# A minibinder on the helical surface of a plant cyclin-dependent kinase

The target is a cyclin-dependent kinase from the malvid group of flowering plants, and the sequence used here may represent just one domain. The binding site is a largely helical, hydrophobic surface with charged residues at its edges. The binder is an 85-residue miniprotein that meets it mainly through the second and third of its three helices.

Target sequence: MLGSTHYSTAVDMWSVGCIFAEMVRRQALFPGDSEFQQLLHIFRLLGTPTEKQWPGVTSLRDWHVYPRWEPQNLEHAVPSLSPEGVDLLSKMLKYDPAERISAKAAMDHPYFDSLDKSQF

Starting binder: LKELKREQARILRAAIAAKRAGNYRALRRVFRKQQAHLRKVGRKINEVDEKVKAGGGEYEKKLADLEVIGNMALLAAIFINYLLN

Structure prediction before any mutation:
Amino acid sequence: MLGSTHYSTAVDMWSVGCIFAEMVRRQALFPGDSEFQQLLHIFRLLGTPTEKQWPGVTSLRDWHVYPRWEPQNLEHAVPSLSPEGVDLLSKMLKYDPAERISAKAAMDHPYFDSLDKSQF
Amino acid sequence: LKELKREQARILRAAIAAKRAGNYRALRRVFRKQQAHLRKVGRKINEVDEKVKAGGGEYEKKLADLEVIGNMALLAAIFINYLLN
């Protein structure tokens, strides 16, 4: 998780997205034993965030050390995932919680069209 | 297999019970349990996928069944997230 935050619902969706990717990949999408290492992996894949995307990111202790990367193609990190799966995953992994898919919208995503949702 | 499906059902029942009781501490504990379950299913999927790749054609149906279980576990994680709102 991207550190402690008061936005627990939005953080929970990010965490589910990371596990989704891990399930498909056999390994963590953003590995690391420290906050620095995890942020490095995140920034490399998703692009280094702007202050608009992640308020307060430019105040991080090591902000000036992180390279300024552009986003990579997420489907390369999850090559076995269907286009619908990549779409869902990308929406779960938005830096800006306001842009991140809601739980209700995620439940209705086409990725799940073949599942029996009657229990939910 | 059957054990994974039973575990998923237990977690969902616990989530619904915690929500009805208004016990959000319990509901968050259930959410963490669901996340662990999803990781467990993912490891099993990867294990069986390796057998299919090694030419184990008899494992293809098992892989398909496990993928459905995995997607159901993912959907359940999203559902419990919704309950926490």
């Amino acid at each position: 998780m991207l550190g402690s935050t008061h936005y627990s619902t939005a953080v929970d969706m990010w965490s589910v997205g990371c596990i989704f990717a891990e399930m498909v990949r056999r390994q963590a999408l953003f590995p690391g034993d420290s906050e620095f290492q995890q942020l490095l992996h995140i920034f490399r894949l998703l692009g280094t965030p702007t202050e608009k995307q992640w308020p307060g990111v430019t105040s991080l202790r090591d902000w000036h050390v992180y390279p300024r990367w552009e986003p990579q193609n997420l489907e390369h990190a999850v090559p076995s995932l269907s286009p619908e799966g990549v779409d869902l995953l990308s929406k779960m992994l938005k830096y800006d919680p306001a842009e991140r898919i809601s739980a209700k919208a995620a439940m209705d995503h086409p990725y799940f069209d073949s599942l029996d949702k009657s229990q939910f | 297999l059957k054990e994974l499906k039973r575990e998923q059902a237990r977690i969902l029942r616990a989530a619904i019970a915690a929500k009805r009781a208004g016990n959000y501490r319990a509901l968050r504990r259930v959410f963490r349990k669901q996340q662990a379950h999803l990781r467990k299913v993912g490891r099993k999927i990867n294990e069986v996928d390796e057998k299919v790749k090694a030419g184990g054609g008899e494992y293809e149906k098992k892989l398909a069944d496990l993928e459905v279980i995995g997607n159901m576990a993912l959907l359940a994680a999203i559902f419990i997230n919704y309950l926490l709102n």

At the outset, binder helix 2 lies across target V16, I19 and M23 and forms salt bridges with target D12, E22 and R26. Helix 3 covers a patch that includes target M107, F112, L115 and F120.

All structures and effects on binding described here are computed predictions, not measurements. Each variant is made from and compared with the reference, the best design up to that point.

## 1. R28L, E50W and L74Y

In the starting binder, R28 and E50 form salt bridges with target D12 and R26, while L74 rests against target F20 and F112. With all three mutated, the variant comes out far behind in the prediction. It has no reliable placement on the target. Losing two charge pairs and pushing a hydroxyl into a nonpolar patch could both contribute, but their effects cannot be separated.

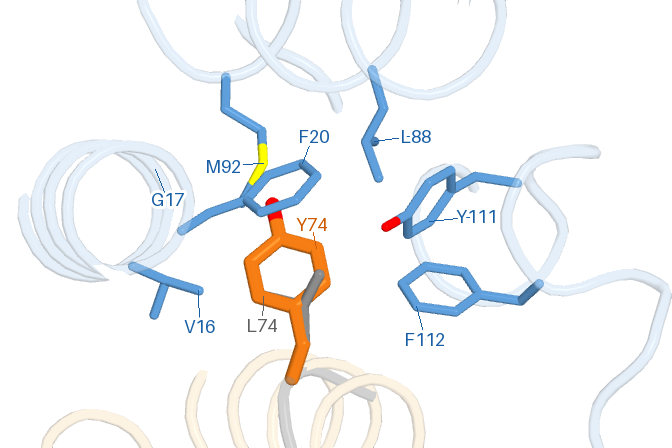
L74Y overlaid on the earlier pose near target F20, Y111 and F112, with the old side chain gray, the new one orange and target residues blue. Each close-up shows one of several predicted models, with close polar atoms joined by dashes; only those that persist from model to model count as bonds in the text.

## 2. Q35K

Binder Q35, on helix 2, lies against target I19. A lysine here comes out behind the reference. It still touches I19, so the cost may lie in bringing a charge next to a hydrophobic side chain.

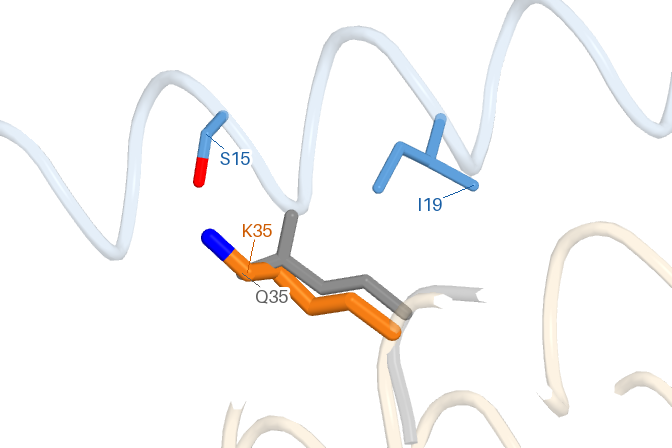
Q35K beside target S15 and I19.

## 3. L38V, F79M and N85Q

Binder L38 contacts target I19 and M23, F79 contacts target M107 and F120, and the terminal N85 hydrogen-bonds to target T9. The prediction puts this variant behind. The binder shifts, bringing V38 to target M107 and M79 to target M23, while Q85 only grazes target Y111 and the salt bridge to target D12 disappears. The altered hydrophobic shapes may hold the original alignment less well.

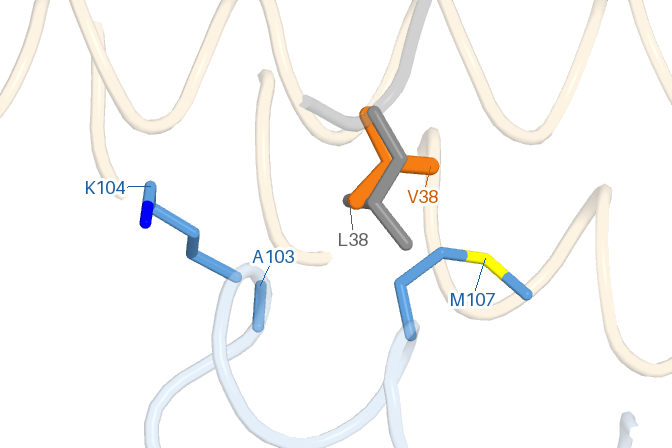
L38V near target A103, K104 and M107, with the two binders superimposed.

## 4. R28Q

This mutation replaces the helix 2 arginine that pairs with target D12. The variant comes out behind. Q28 finds no lasting partner, and binder N85 loses its hydrogen bond to target T9, suggesting that this end of the starting interface loosens.

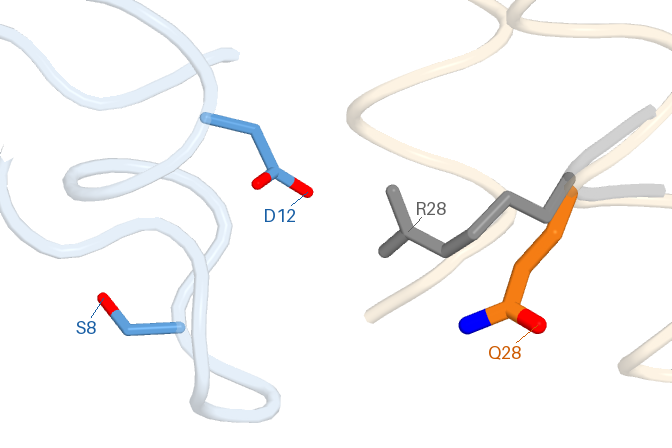
R28Q with target S8 and D12.

## 5. R39N, A77V and I78R

Binder R39 touches target I19 and pairs with target E22. On helix 3, A77 meets target V16, and I78 nestles among target M92, A103, A106, M107 and F112. The combination falls far behind in the prediction, and no dependable bound arrangement emerges. Burying arginine in the hydrophobic pocket is the likeliest cause, although that mutation is not tested alone.

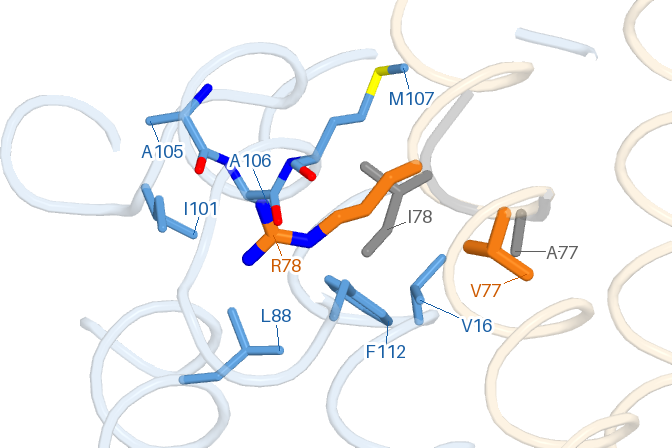
I78R and A77V overlaid on the earlier pose, near target V16, A106, M107 and F112.

## 6. M72E

On helix 3, M72 leans on target L115 and F120. With glutamate in its place, the design comes out ahead in the prediction and becomes the reference. E72 keeps only the L115 contact. Elsewhere, binder E67 gains a salt bridge with target R26, and binder N81 loses its hydrogen bond to the backbone of target T9. Glutamate may suit an edge position, where its methylene groups can touch leucine while its charge stays in water. The benefit could also come indirectly, through the new salt bridge.

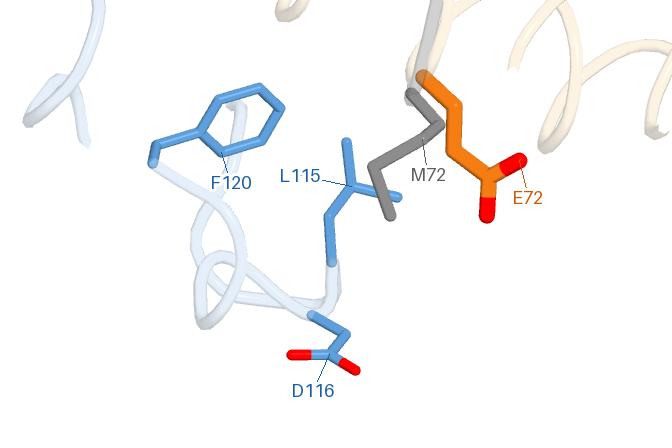
M72E beside target L115, D116 and F120.

## 7. R39I

In the reference, which now carries M72E, binder R39 touches target I19 without a salt bridge to target E22. Isoleucine comes out about level. It preserves the I19 contact, which suggests that the arginine contributes mainly through its hydrocarbon stem.

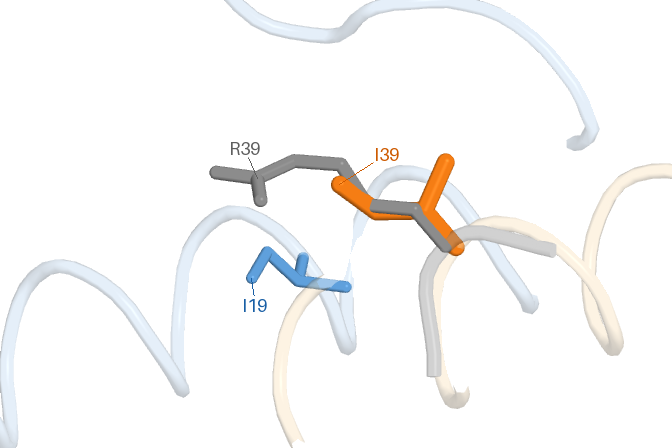
R39I beside target I19.

## 8. F79Y

The ring of binder F79 sits against target M107 and F120. Adding a hydroxyl leaves the prediction essentially unchanged. Y79 retains both partners, presumably because the aromatic ring does the packing in either case.

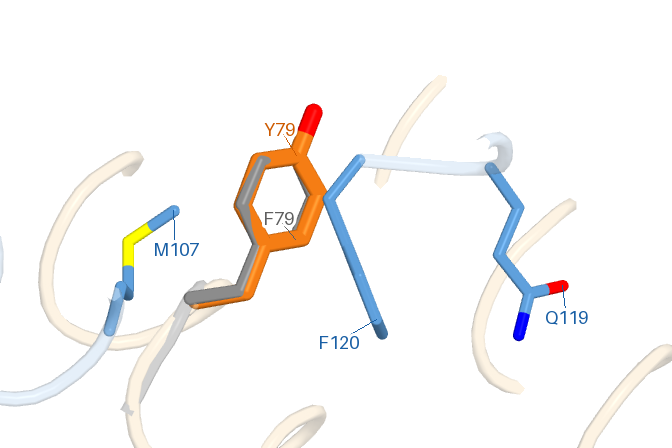
F79Y with target M107, Q119 and F120.

## 9. L75I

Binder L75, on helix 3, is surrounded by target M107, F112, L115 and F120. Its isomer finishes roughly even with the reference. I75 keeps these neighbours and adds target K117, while binder E72 slips off target L115. The site appears to accept different branching at the same hydrophobic bulk.

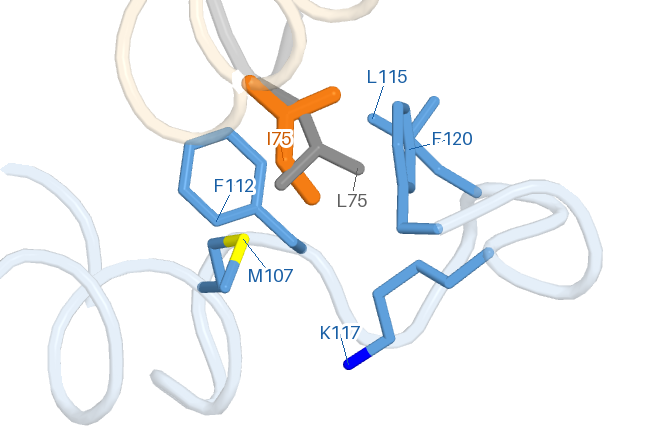
L75I among target M107, F112, L115, K117 and F120.

## 10. L38F, A77L and Y82H

Binder L38 lies on target I19 and M23, A77 on target V16, and Y82 on target A103, K104 and M107. Together, these mutations come out far behind. The binder docks differently, with F38 against target A103 and M107, L77 against target F112, and H82 just brushing target M23. Crowding at position 38 or poorer packing at 82 might disfavor the original fit, but no single cause is established.

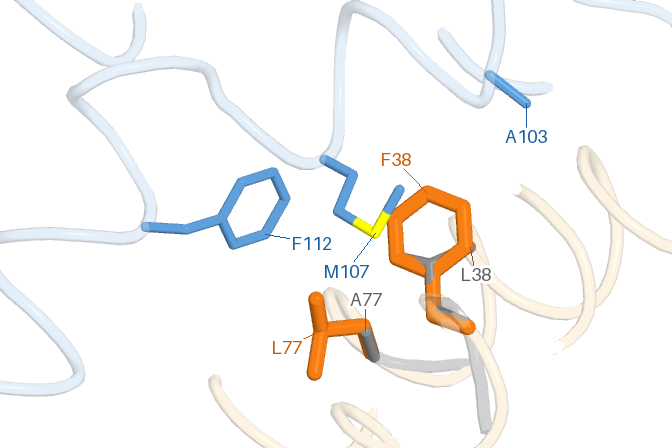
L38F and A77L near target A103, M107 and F112, with the two binders superimposed.

## 11. R39K

Lysine conserves the positive charge of binder R39, the helix 2 neighbour of target I19. Neither design comes out clearly ahead. K39 holds the same contact, as isoleucine does, consistent with a position that needs only some aliphatic surface.

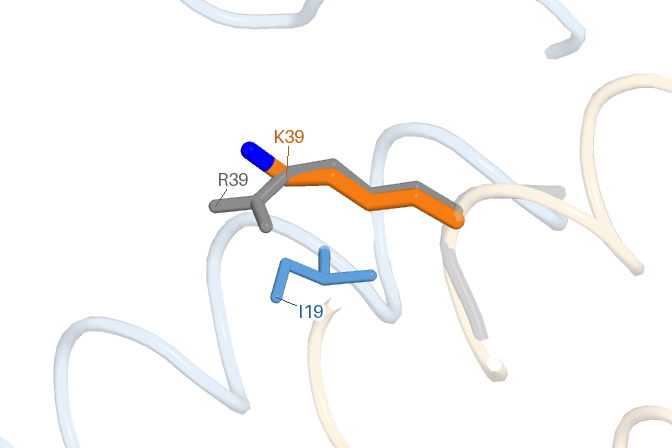
R39K beside target I19.

## 12. Q35I, F79M and Y82E

Binder Q35 touches target I19, while F79 and Y82 between them cover target A103, K104, M107 and F120. In the prediction, this variant trails by a wide margin. The binder adopts another orientation, in which M79 meets target M23, I35 skims target D116, and E82 skims target M23 and V24. A plausible reason is that helix 3 loses two aromatic rings and gains a charge facing a mostly nonpolar patch.

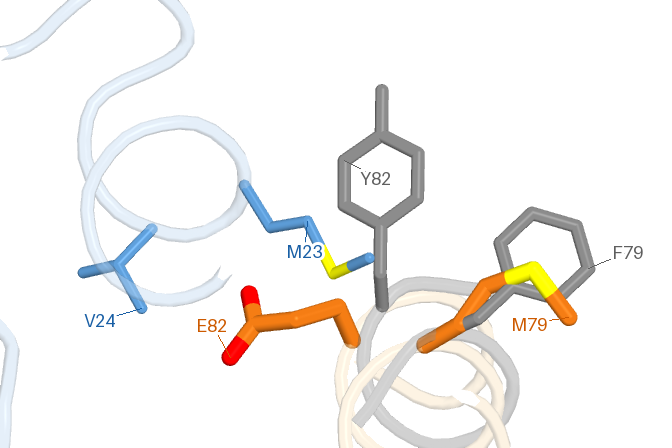
Y82E and F79M near target M23 and V24, with the two binders superimposed.

## 13. R28N

Binder R28 still forms its salt bridge with target D12 in the reference. The asparagine variant comes out about even, although N28 makes no persistent contact. The bridge therefore seems dispensable here. The contrast with R28Q may reflect the M72E background, or the hydrogen bond to target T9 that the glutamine variant also loses.

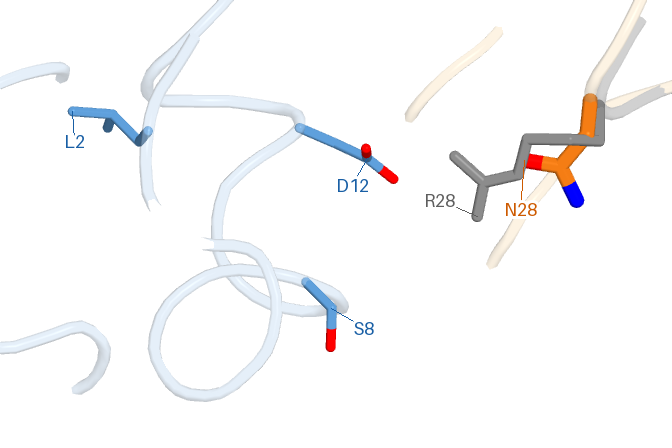
R28N with target L2, S8 and D12.

## 14. N46R

On helix 2, N46 rests against target R26. Arginine makes no appreciable difference to the prediction. R46 keeps the contact, while binder N85 loses its packing against target T9. The two flexible arginines can probably hold their like charges apart.

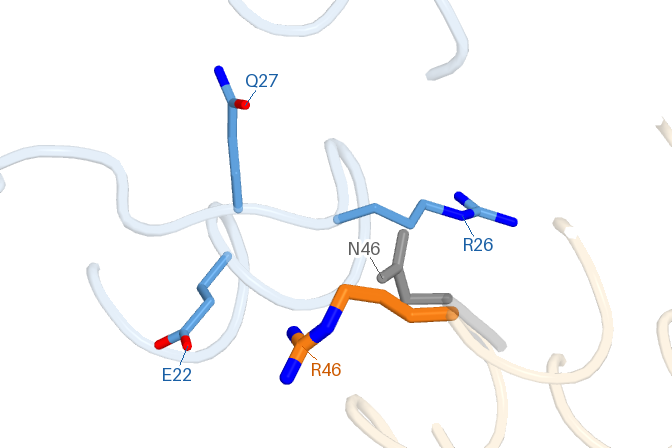
N46R near target E22, R26 and Q27.

## 15. G42D

Binder G42, on helix 2, makes only glancing contact with target M23. Aspartate puts the design far behind the reference. The binder settles in a different position, with D42 against target K104. The original arrangement would probably press a carboxylate against methionine, stripping away its water without offering a charged partner.

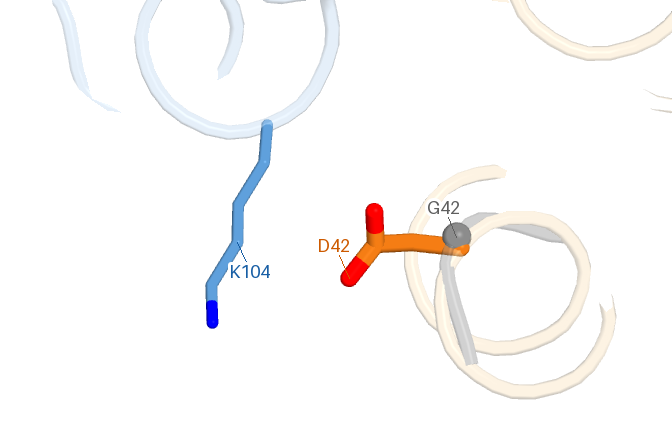
G42D near target K104, with the two binders superimposed.

## 16. Q35K, N81R and N85Q

Binder Q35 contacts target I19, N81 lightly touches target T9, D12, M13 and A103, and N85 hydrogen-bonds to target T9. This set comes out far behind in the prediction. In the rearranged complex, R81 hydrogen-bonds to target Y111 and lies against target L115, K35 scarcely reaches target F112, and Q85 has no stable partner. Q35K is unfavorable alone in the starting design, and arginine may be too large for the original surroundings of position 81. New hydrogen bonds evidently need not signal a better design.

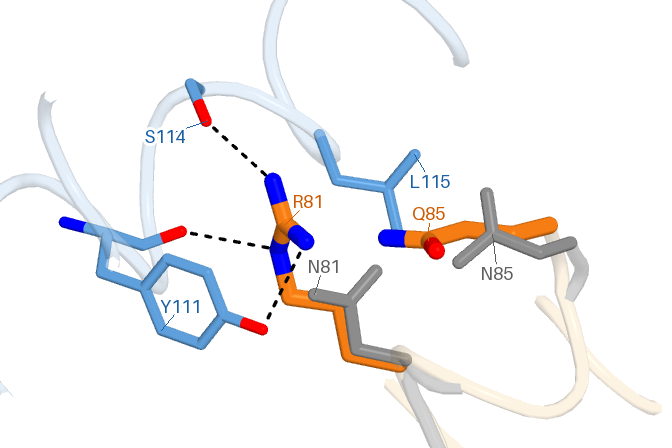
N81R and N85Q near target Y111, S114 and L115, with the two binders superimposed.

## 17. L75T

Threonine replaces the binder leucine that sits among target M107, F112, L115 and F120. The prediction places it far behind. T75 reaches only F120, and binder Y82 and N85 lose their packing against target M107 and T9, respectively. Since isoleucine is tolerated, threonine is probably too small and polar to fill this site.

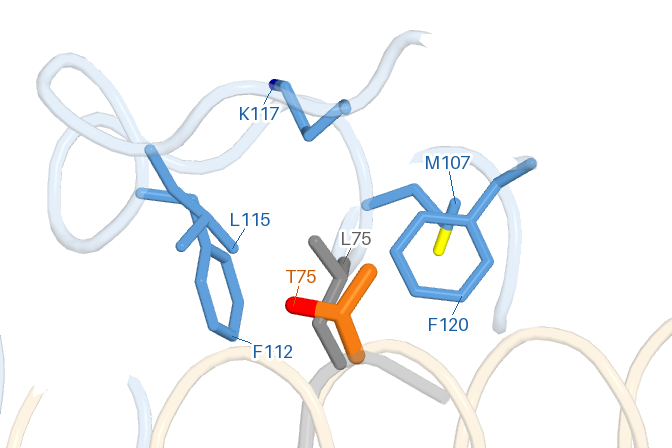
L75T among target M107, F112, L115, K117 and F120.

## 18. Y24R, G42V and A77W

Binder Y24 has no consistent target contact, G42 just reaches target M23, and A77 touches target V16. The variant comes out ahead in the prediction, and its three mutations join M72E in the reference.

V42 now packs against target M23, and W77 spreads across target S15, V16 and I19, while R24 remains without a steady partner. Binder L75, I78 and N81 gain contacts with target K117, V16 and A103, respectively. In exchange, binder R28, F31 and Q35 give up theirs with target D12, V16 and I19. Filling spare room with nonpolar side chains is the likely benefit, though no one mutation can take the credit. The earlier combinations containing A77V or A77L thus do not show that position 77 must be small.

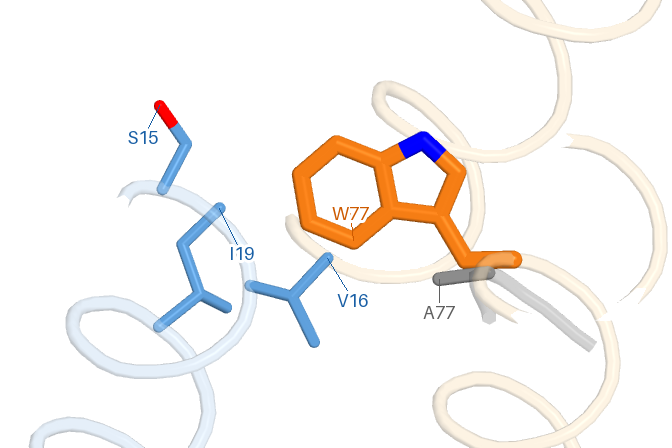
A77W with target S15, V16 and I19.

## 19. D49E

In the new reference, D49 on helix 2 lies against target R26 and forms a salt bridge with it. Lengthened by one methylene group, the variant comes out far behind. The binder docks differently, and E49 has no lasting target contact. The bridge may require the shorter reach of aspartate, but the contacts do not fully explain so large an effect.

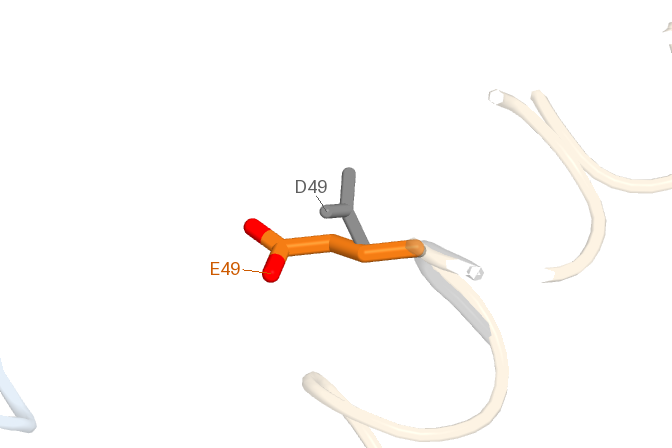
D49E with the two binders superimposed and no target residue near enough to draw.

## The resulting design

The best design is variant 18, which carries Y24R, G42V, M72E and A77W. It comes out far ahead of the starting binder, and its interface is predicted with confidence.

Final binder: LKELKREQARILRAAIAAKRAGNRRALRRVFRKQQAHLRKVVRKINEVDEKVKAGGGEYEKKLADLEVIGNEALLAWIFINYLLN

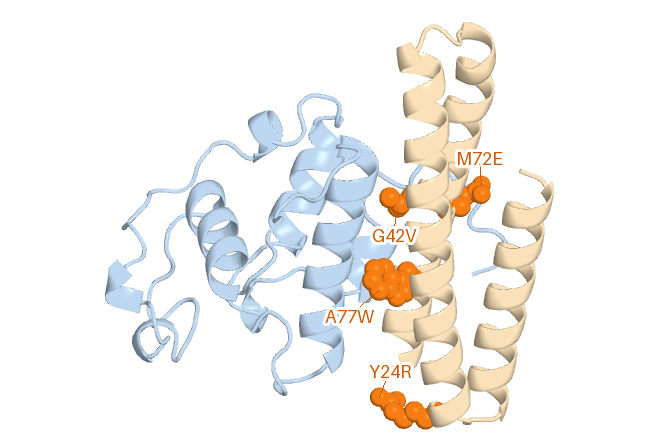
The whole complex, with the target pale blue, the binder pale orange and the side chains of Y24R, G42V, M72E and A77W as orange spheres.

## What this target wants from a binder

The predictions favor a continuous hydrophobic face on binder helix 3, where L74, L75, I78 and F79 together cover target F20, M107, F112, L115 and F120. Position 75 suits leucine or isoleucine, and position 79 phenylalanine or tyrosine. Binder Y82 extends this face to target K104. The neighbouring ridge of target V16, I19 and M23 is covered by binder L38, V42, I45 and W77, with the valine and tryptophan supported only as part of a combination.

Polar contacts border this core. Binder D49 and E67 pair with target R26, with aspartate strongly preferred to glutamate at 49, and binder N71 and N85 hydrogen-bond to target Y111 and T9. Binder positions 39 and 46 tolerate the substitutions tried, while the value of R28 appears to depend on context.

The predictions disfavor threonine at binder position 75 and new charges facing the hydrophobic surface, as seen for K35 and D42 alone and suggested for R78 and E82 in combinations. They also argue against changing several established packing residues at once, which repeatedly displaces the modelled binder.